Mutating a minibinder against an Arabidopsis GDSL esterase/lipase

The target is a GDSL esterase/lipase from Arabidopsis: MQGLKALVEKVVDNLRVNMIVLGGLLFKKIAVTSLQPIGCLPSYTSASSFKSCNESQSALVELHNKLLKKVVAKLNEQSRVMKKEQHFFIIDIHNAFMTVMKNKGSKRFKNPMKSCCEGYCGRSSDGGKLYTLCDDPKSFFFWDEVHPTQEGWRSIYSVLGNPLTDFLTKP

The starting binder has 63 residues: SDFDDFVVIIFPGGQNLRLIFIHRDDDGDFVPYVFTISALAQLTRDFVERILERFGVDPVERR

Predicted structure:
Amino acid sequence: MQGLKALVEKVVDNLRVNMIVLGGLLFKKIAVTSLQPIGCLPSYTSASSFKSCNESQSALVELHNKLLKKVVAKLNEQSRVMKKEQHFFIIDIHNAFMTVMKNKGSKRFKNPMKSCCEGYCGRSSDGGKLYTLCDDPKSFFFWDEVHPTQEGWRSIYSVLGNPLTDFLTKP
Amino acid sequence: SDFDDFVVIIFPGGQNLRLIFIHRDDDGDFVPYVFTISALAQLTRDFVERILERFGVDPVERR
Repeated sequence: MQGLKALVEKVVDNLRVNMIVLGGLLFKKIAVTSLQPIGCLPSYTSASSFKSCNESQSALVELHNKLLKKVVAKLNEQSRVMKKEQHFFIIDIHNAFMTVMKNKGSKRFKNPMKSCCEGYCGRSSDGGKLYTLCDDPKSFFFWDEVHPTQEGWRSIYSVLGNPLTDFLTKP
Repeated sequence: SDFDDFVVIIFPGGQNLRLIFIHRDDDGDFVPYVFTISALAQLTRDFVERILERFGVDPVERR
């Protein structure tokens, strides 16, 4: 646990350094996504029969995103004080995933932690049935152990909404 | 500035991070340039400039 927290801190500090480098190259619009809820991926939730997120992984993700918020706030404050043109923006995919998976505002996905495809989903078998498929992929948020379905991604982008569009298109 | 019409998106994920440099072409369409690097890799000016030059984008020359 303590070693993994130090790794998270190092990863976020590296993001900070990389954003500073990009700012020094005079990119004006620099976005970074928050870390998705890795502990809620089917690869981590299958152990609980898709009932609960992995708590240890969720804690590390929360630490990452907390530190990232502090980094981005500091970089924007420094840019403002020094009257530079750079703007740093967080694309909050963590919140978007959590909103859709908790069905806030929509009941589209019956069990959002469960994947439509279970088992070896990418290829023909070398010995028979290596996977199962759900009856209706459009009712599932996850396609496999780690990837959202097309409908899952559409729902995520709907939550991200106008702030992302504004960042991409406005001065 | 040299890159003021770009948006840069840093997408962290696990062991890697994805860099997406988005630029608007002459027709007004967004053109992405996508790279994957280690989550602990540190960017340098030379690295970023070499990547963008590989796709015909010169960071110091803008019409």

All structures and outcomes here are computed predictions, and none is measured.

The first mutant carries F3Y and D4S, and predicted binding is about unchanged. In the binder's N-terminal loop, F3 rests on target F27 and D4 forms a salt bridge with target K28. Neither replacement holds a steady contact, and the binder shifts, moving its F6 from target F27 to K29 and L168. The new contacts may offset the lost ones. The starting design remains the parent sequence.

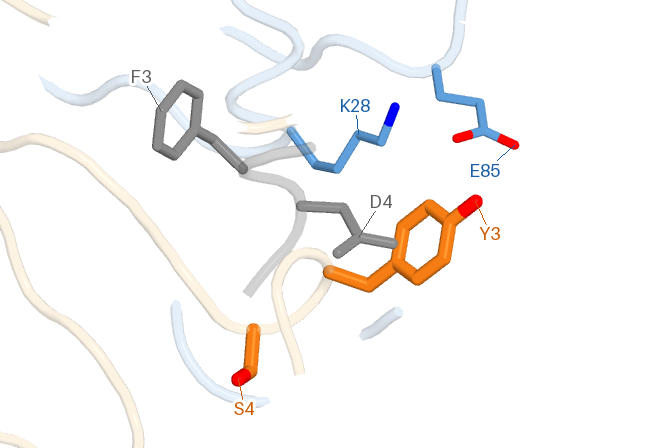
F3Y and D4S near target K28 and E85, with the old binder overlaid on the new pose; old side chains are gray, new ones orange and target residues blue. Only one of the repeated predictions is pictured each time, with dashes for its possible hydrogen bonds; the text follows the consensus of the predictions, so the two can differ.

Were the binder to take on I9T and P12R, the expected result would be weaker binding. Both sit in its first strand, which pairs with a target strand. Position 9 trades target I91 for A31. R12 gains a backbone hydrogen bond to target T33 and touches L35, but gives up proline's packing against L15, V32 and T33. Polar side chains may suit this largely nonpolar patch poorly.

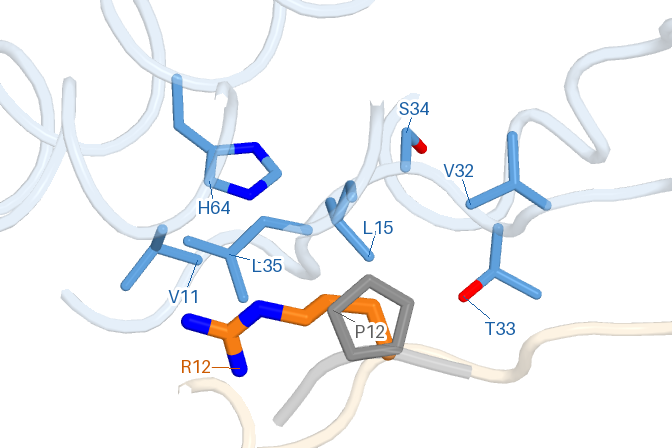
P12R among target V11, L15, V32, T33, L35 and H64.

The D4E, Q42M mutant is predicted to bind neither better nor worse than the parent sequence. Glutamate preserves the negative charge and the salt bridge to target K28, while methionine, like glutamine, only grazes target N14 and N18. Binder L40 loses its backbone hydrogen bond to target N14. Neither mutation is kept.

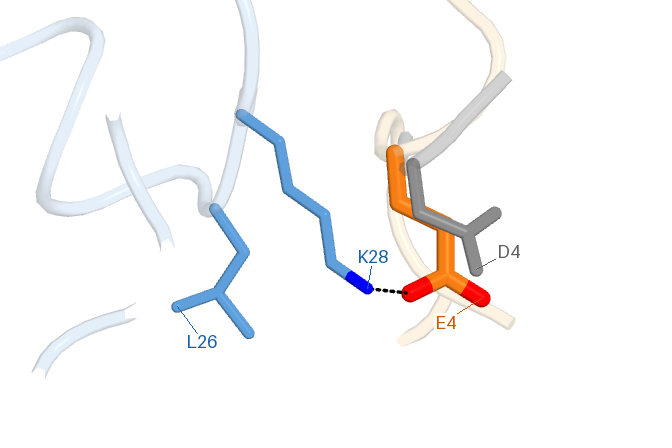
D4E beside target L26 and K28.

Making F11Y and F21I together seems to hurt modelled binding. Y11 lies against target T33 and I93 just as phenylalanine does, but I21, in the second strand, loses the contact with target F27. That missing aromatic packing is a plausible cause, though a cost from tyrosine's added hydroxyl cannot be excluded.

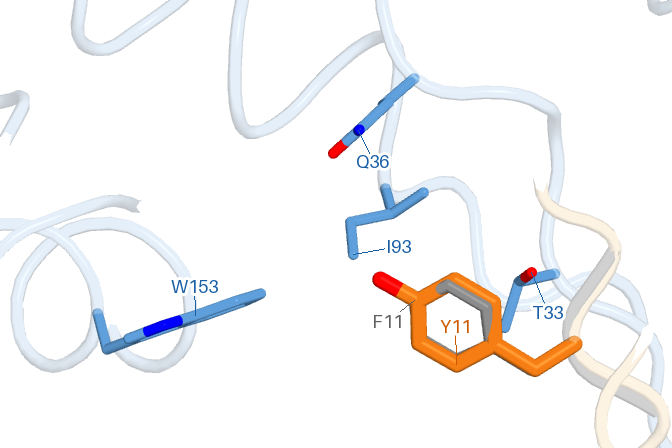
F11Y with target T33, Q36, I93 and W153.

After L17R and V48A, predicted binding is sharply reduced. The mutant cannot be placed reliably, so only the old contacts offer clues. Binder V48, in the helix, sits against target L25 and F27, and second-strand L17 brushes target L15 and N18. Alanine may leave a gap, and arginine may bring charge too close to a nonpolar surface.

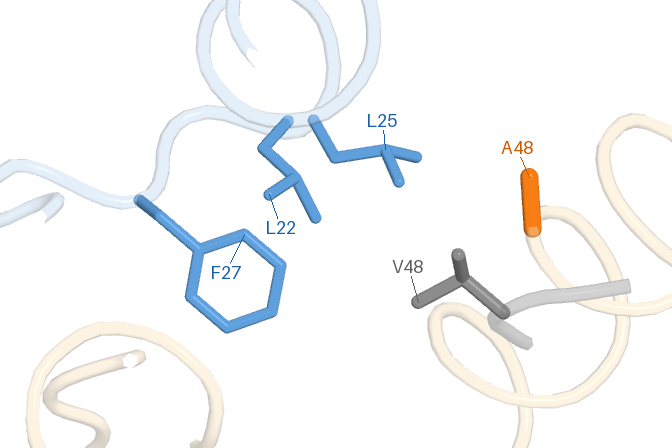
V48A overlaid on the parent sequence's pose, near target L22, L25 and F27.

With F6A and A39D, the expected result would be a large loss of binding. Again, no trustworthy bound structure emerges. In the parent sequence, first-strand F6 contacts target F27, and the loop backbone at A39 hydrogen bonds to target N14. Removing the ring, adding a charge to that loop, or both could be responsible.

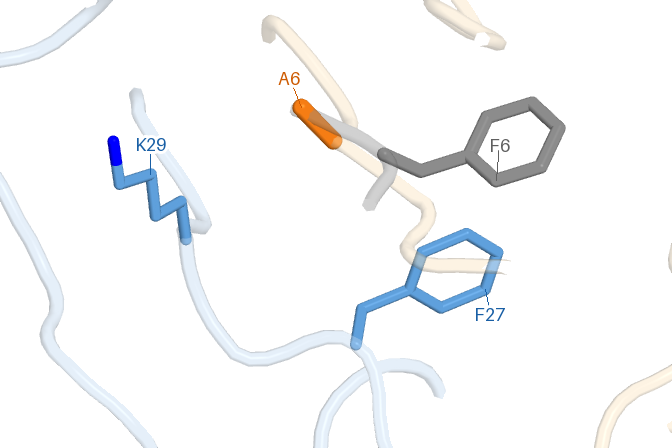
F6A overlaid on the parent sequence's pose, near target F27 and K29.

The V8Y, G14L, A41H, Q42V mutant looks like a worse binder than the parent sequence in the prediction. Y8 keeps the strand pairing and reaches target L22. In the loops, L14 meets target L35 and I38, H41 retains its backbone hydrogen bonds, and V42 makes only glancing contact. However, binder D4, I9 and F21 lose their packing on target K28, I91 and F27 respectively, so the added bulk may displace useful contacts.

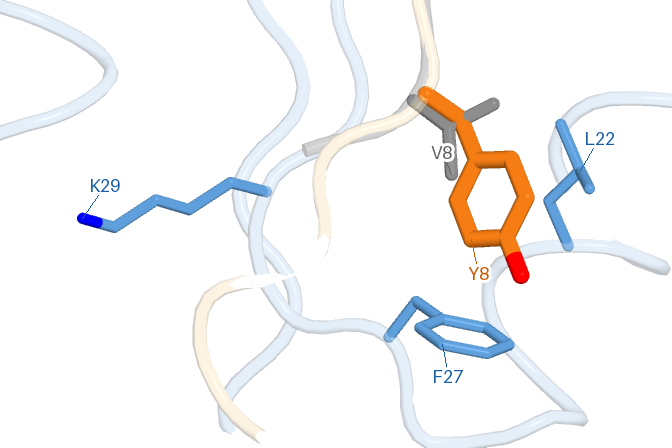
V8Y beside target L22, F27 and K29.

Pairing D4S with A41R seems to help predicted binding. S4 gives up the salt bridge to target K28 but still touches it, and gains a backbone-to-backbone hydrogen bond with target L26. R41 makes the same backbone bonds to target N14 and N18 as alanine, while binder L40 loses its bond to N14. The new backbone pairing could explain the gain, although neither mutation is tested alone. This mutant becomes the parent sequence.

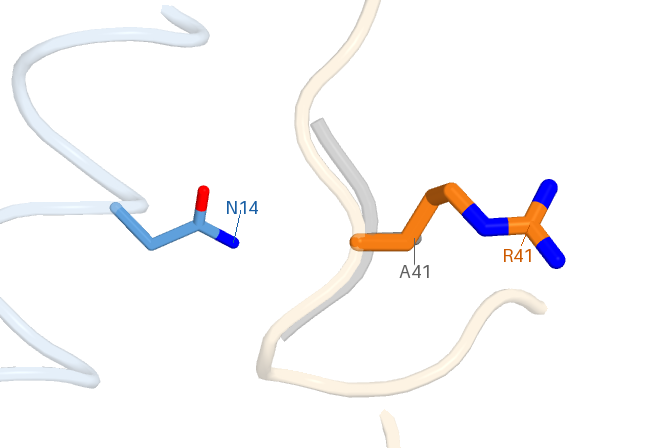
A41R next to target N14.

Modelled binding falls steeply after F21M and L43P, and the binder finds no dependable placement. In the parent sequence, F21 contacts target L22 and F27, while loop residue L43 lies against target N18 and L22 and hydrogen bonds to N18 through its backbone. Proline lacks an amide hydrogen and restricts the backbone, so it may disrupt this loop. Methionine also removes an aromatic ring.

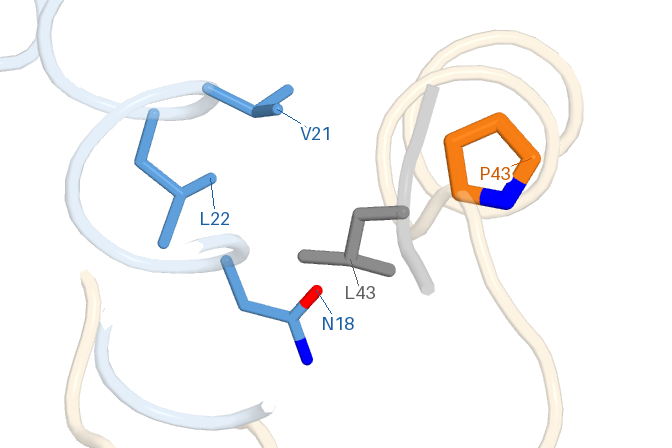
L43P overlaid on the parent sequence's pose, near target N18, V21 and L22.

Were the binder to adopt V7E, L40E, V48A and L52I, the predicted result would be much weaker binding. First-strand E7 gains a salt bridge to target K29, and I52 in the helix reaches target F27. But E40 loses the loop's packing on target K10 and V11, and neighbouring R41 loses its backbone bonds to target N14 and N18. A48 also gives up close contact with target L22, L25 and F27. These losses appear to outweigh the gains.

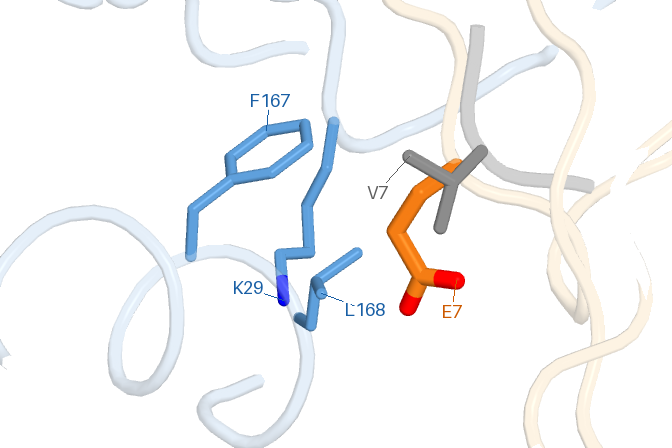
V7E with target K29, F167 and L168.

The F3Y, G14I mutant is modelled as a better binder than the parent sequence. Y3 keeps an aromatic ring against target L25 and F27 and adds a backbone-to-backbone hydrogen bond with L25. I14 reaches target L7, where glycine has no steady contact, although binder I10 slips off target L22. Either mutation could supply the gain, and both are carried forward.

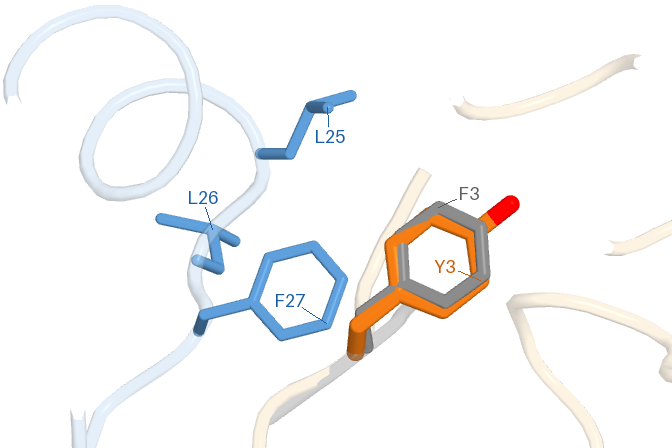
F3Y beside target L25, L26 and F27.

Combining Y3I with I9A seems to hurt computed binding. I3 still touches target L25 and F27 and adds L26, but the backbone bonds from binder positions 3 and 4 to target L25 and L26 disappear. A9 hardly reaches target A31, which isoleucine covers. A looser N-terminal loop and thinner strand packing may both contribute.

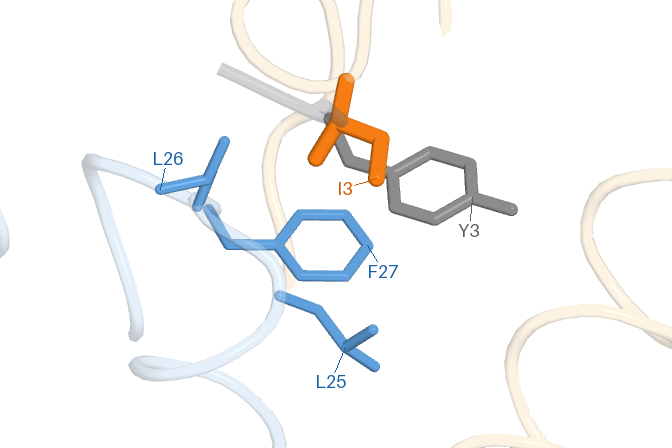
Y3I beside target L25, L26 and F27.

Predicted binding improves after V7S, P12V, F30L and Q42R. S7 keeps target K29 and adds F167. V12 packs less widely than proline, retaining target L15, but gains a backbone hydrogen bond to target T33, plausibly through its freed amide. L30, in the third strand, now meets target L168. R42 keeps target V17 and adds a salt bridge to D13 and a hydrogen bond to N14. The credit cannot be divided, and all four enter the parent sequence.

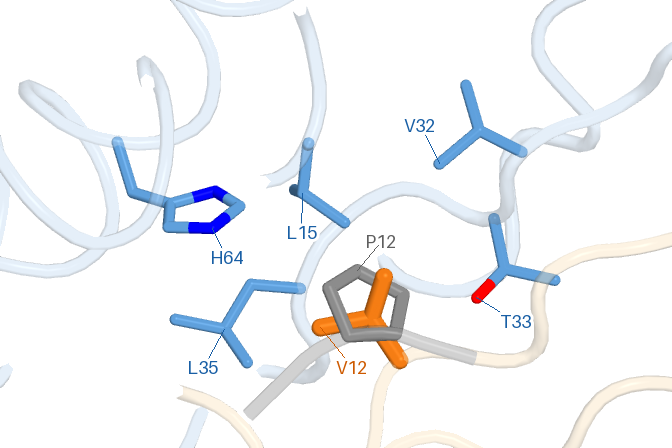
P12V among target L15, V32, T33, L35 and H64.

Introducing V8Q and I10Y would be expected to weaken binding greatly. Their backbone bonds to target K29, A31 and T33 survive, but Q8 loses valine's packing on target F27 and I30. Y10 reaches further, to target L15, N18 and M19, while binder V12 loses L15. Strand pairing alone seems insufficient, and these positions may prefer compact nonpolar side chains.

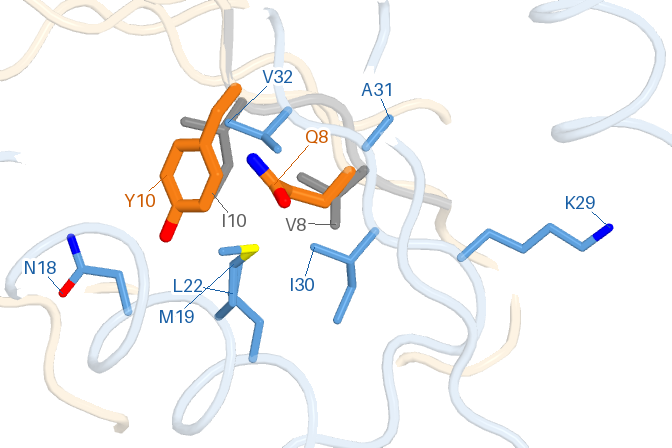
I10Y and V8Q with target N18, M19, L22 and K29 through V32.

The L17Q, L30D, E49A, R63L mutant looks far worse than the parent sequence in predicted binding. Q17 and D30 only skim target L15 and L168 respectively, where the leucines pack closely. A49, in the helix, loses target L25, and position 63 has no steady contact either way. Binder S4 and R24 also lose hydrogen bonds to the target. Making two hydrophobic contacts polar is a likely contributor.

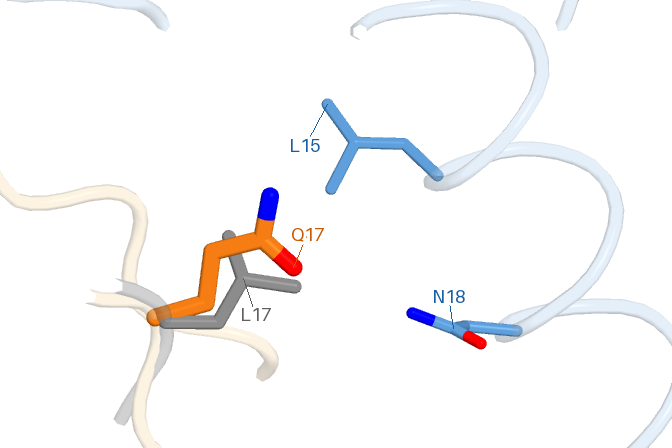
L17Q near target L15 and N18.

Together, R42L and L52A seem to hurt predicted binding. L42 still lies against target N14 and V17 but cannot make arginine's salt bridge or side-chain hydrogen bond. A52 loses only a marginal contact with target F27, though shortening it might also loosen the binder's own helix packing. The contacts do not settle which mutation matters.

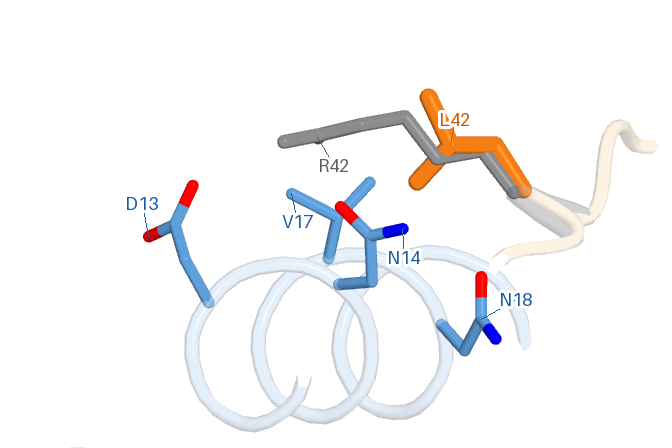
R42L with target D13, N14, V17 and N18.

After R42V and E49V, modelled binding is about the same. V42 likewise keeps the packing while losing the bonds to target D13 and N14, and V49 only brushes target L25. The salt bridge therefore looks dispensable, which suggests that the previous loss comes from L52A or from leucine's shape at position 42. The parent sequence stays as it is.

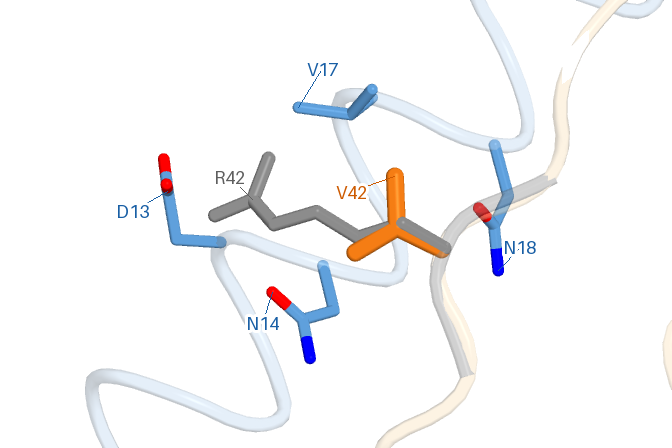
R42V with target D13, N14, V17 and N18.

The best design carries F3Y, D4S, V7S, P12V, G14I, F30L, A41R and Q42R, and is predicted to bind far better than the start: SDYSDFSVIIFVGIQNLRLIFIHRDDDGDLVPYVFTISALRRLTRDFVERILERFGVDPVERR

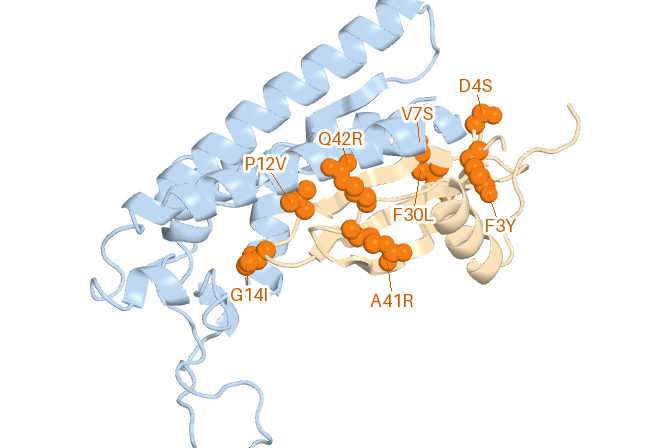
The final complex, with the target pale blue, the binder pale orange and side chains that differ from the start as orange spheres.

The predictions favor a binder whose first strand pairs with target K29, A31 and T33 through the backbone of positions 8, 10 and 12. Branched nonpolar side chains suit these positions and position 9, with phenylalanine at 11. Around target L22, L25 and F27, they favor a hydrophobic cover of aromatic residues at binder positions 3, 6 and 21 plus valine at 48, with Y3 and S4 bonding to the target's backbone.

They also favor a binder loop at 40 to 43 that offers its backbone to target N14 and N18, with a leucine at each end, and leucines at 17 and 30 facing target L15 and L168. Salt bridges from binder positions 4 and 42 appear optional. Since every mutant combines mutations, the things to avoid are inferences: polar or charged replacements at the hydrophobic contacts, tyrosine at 8 or 10, proline at 43, and alanine at 6, 9, 48 or 52.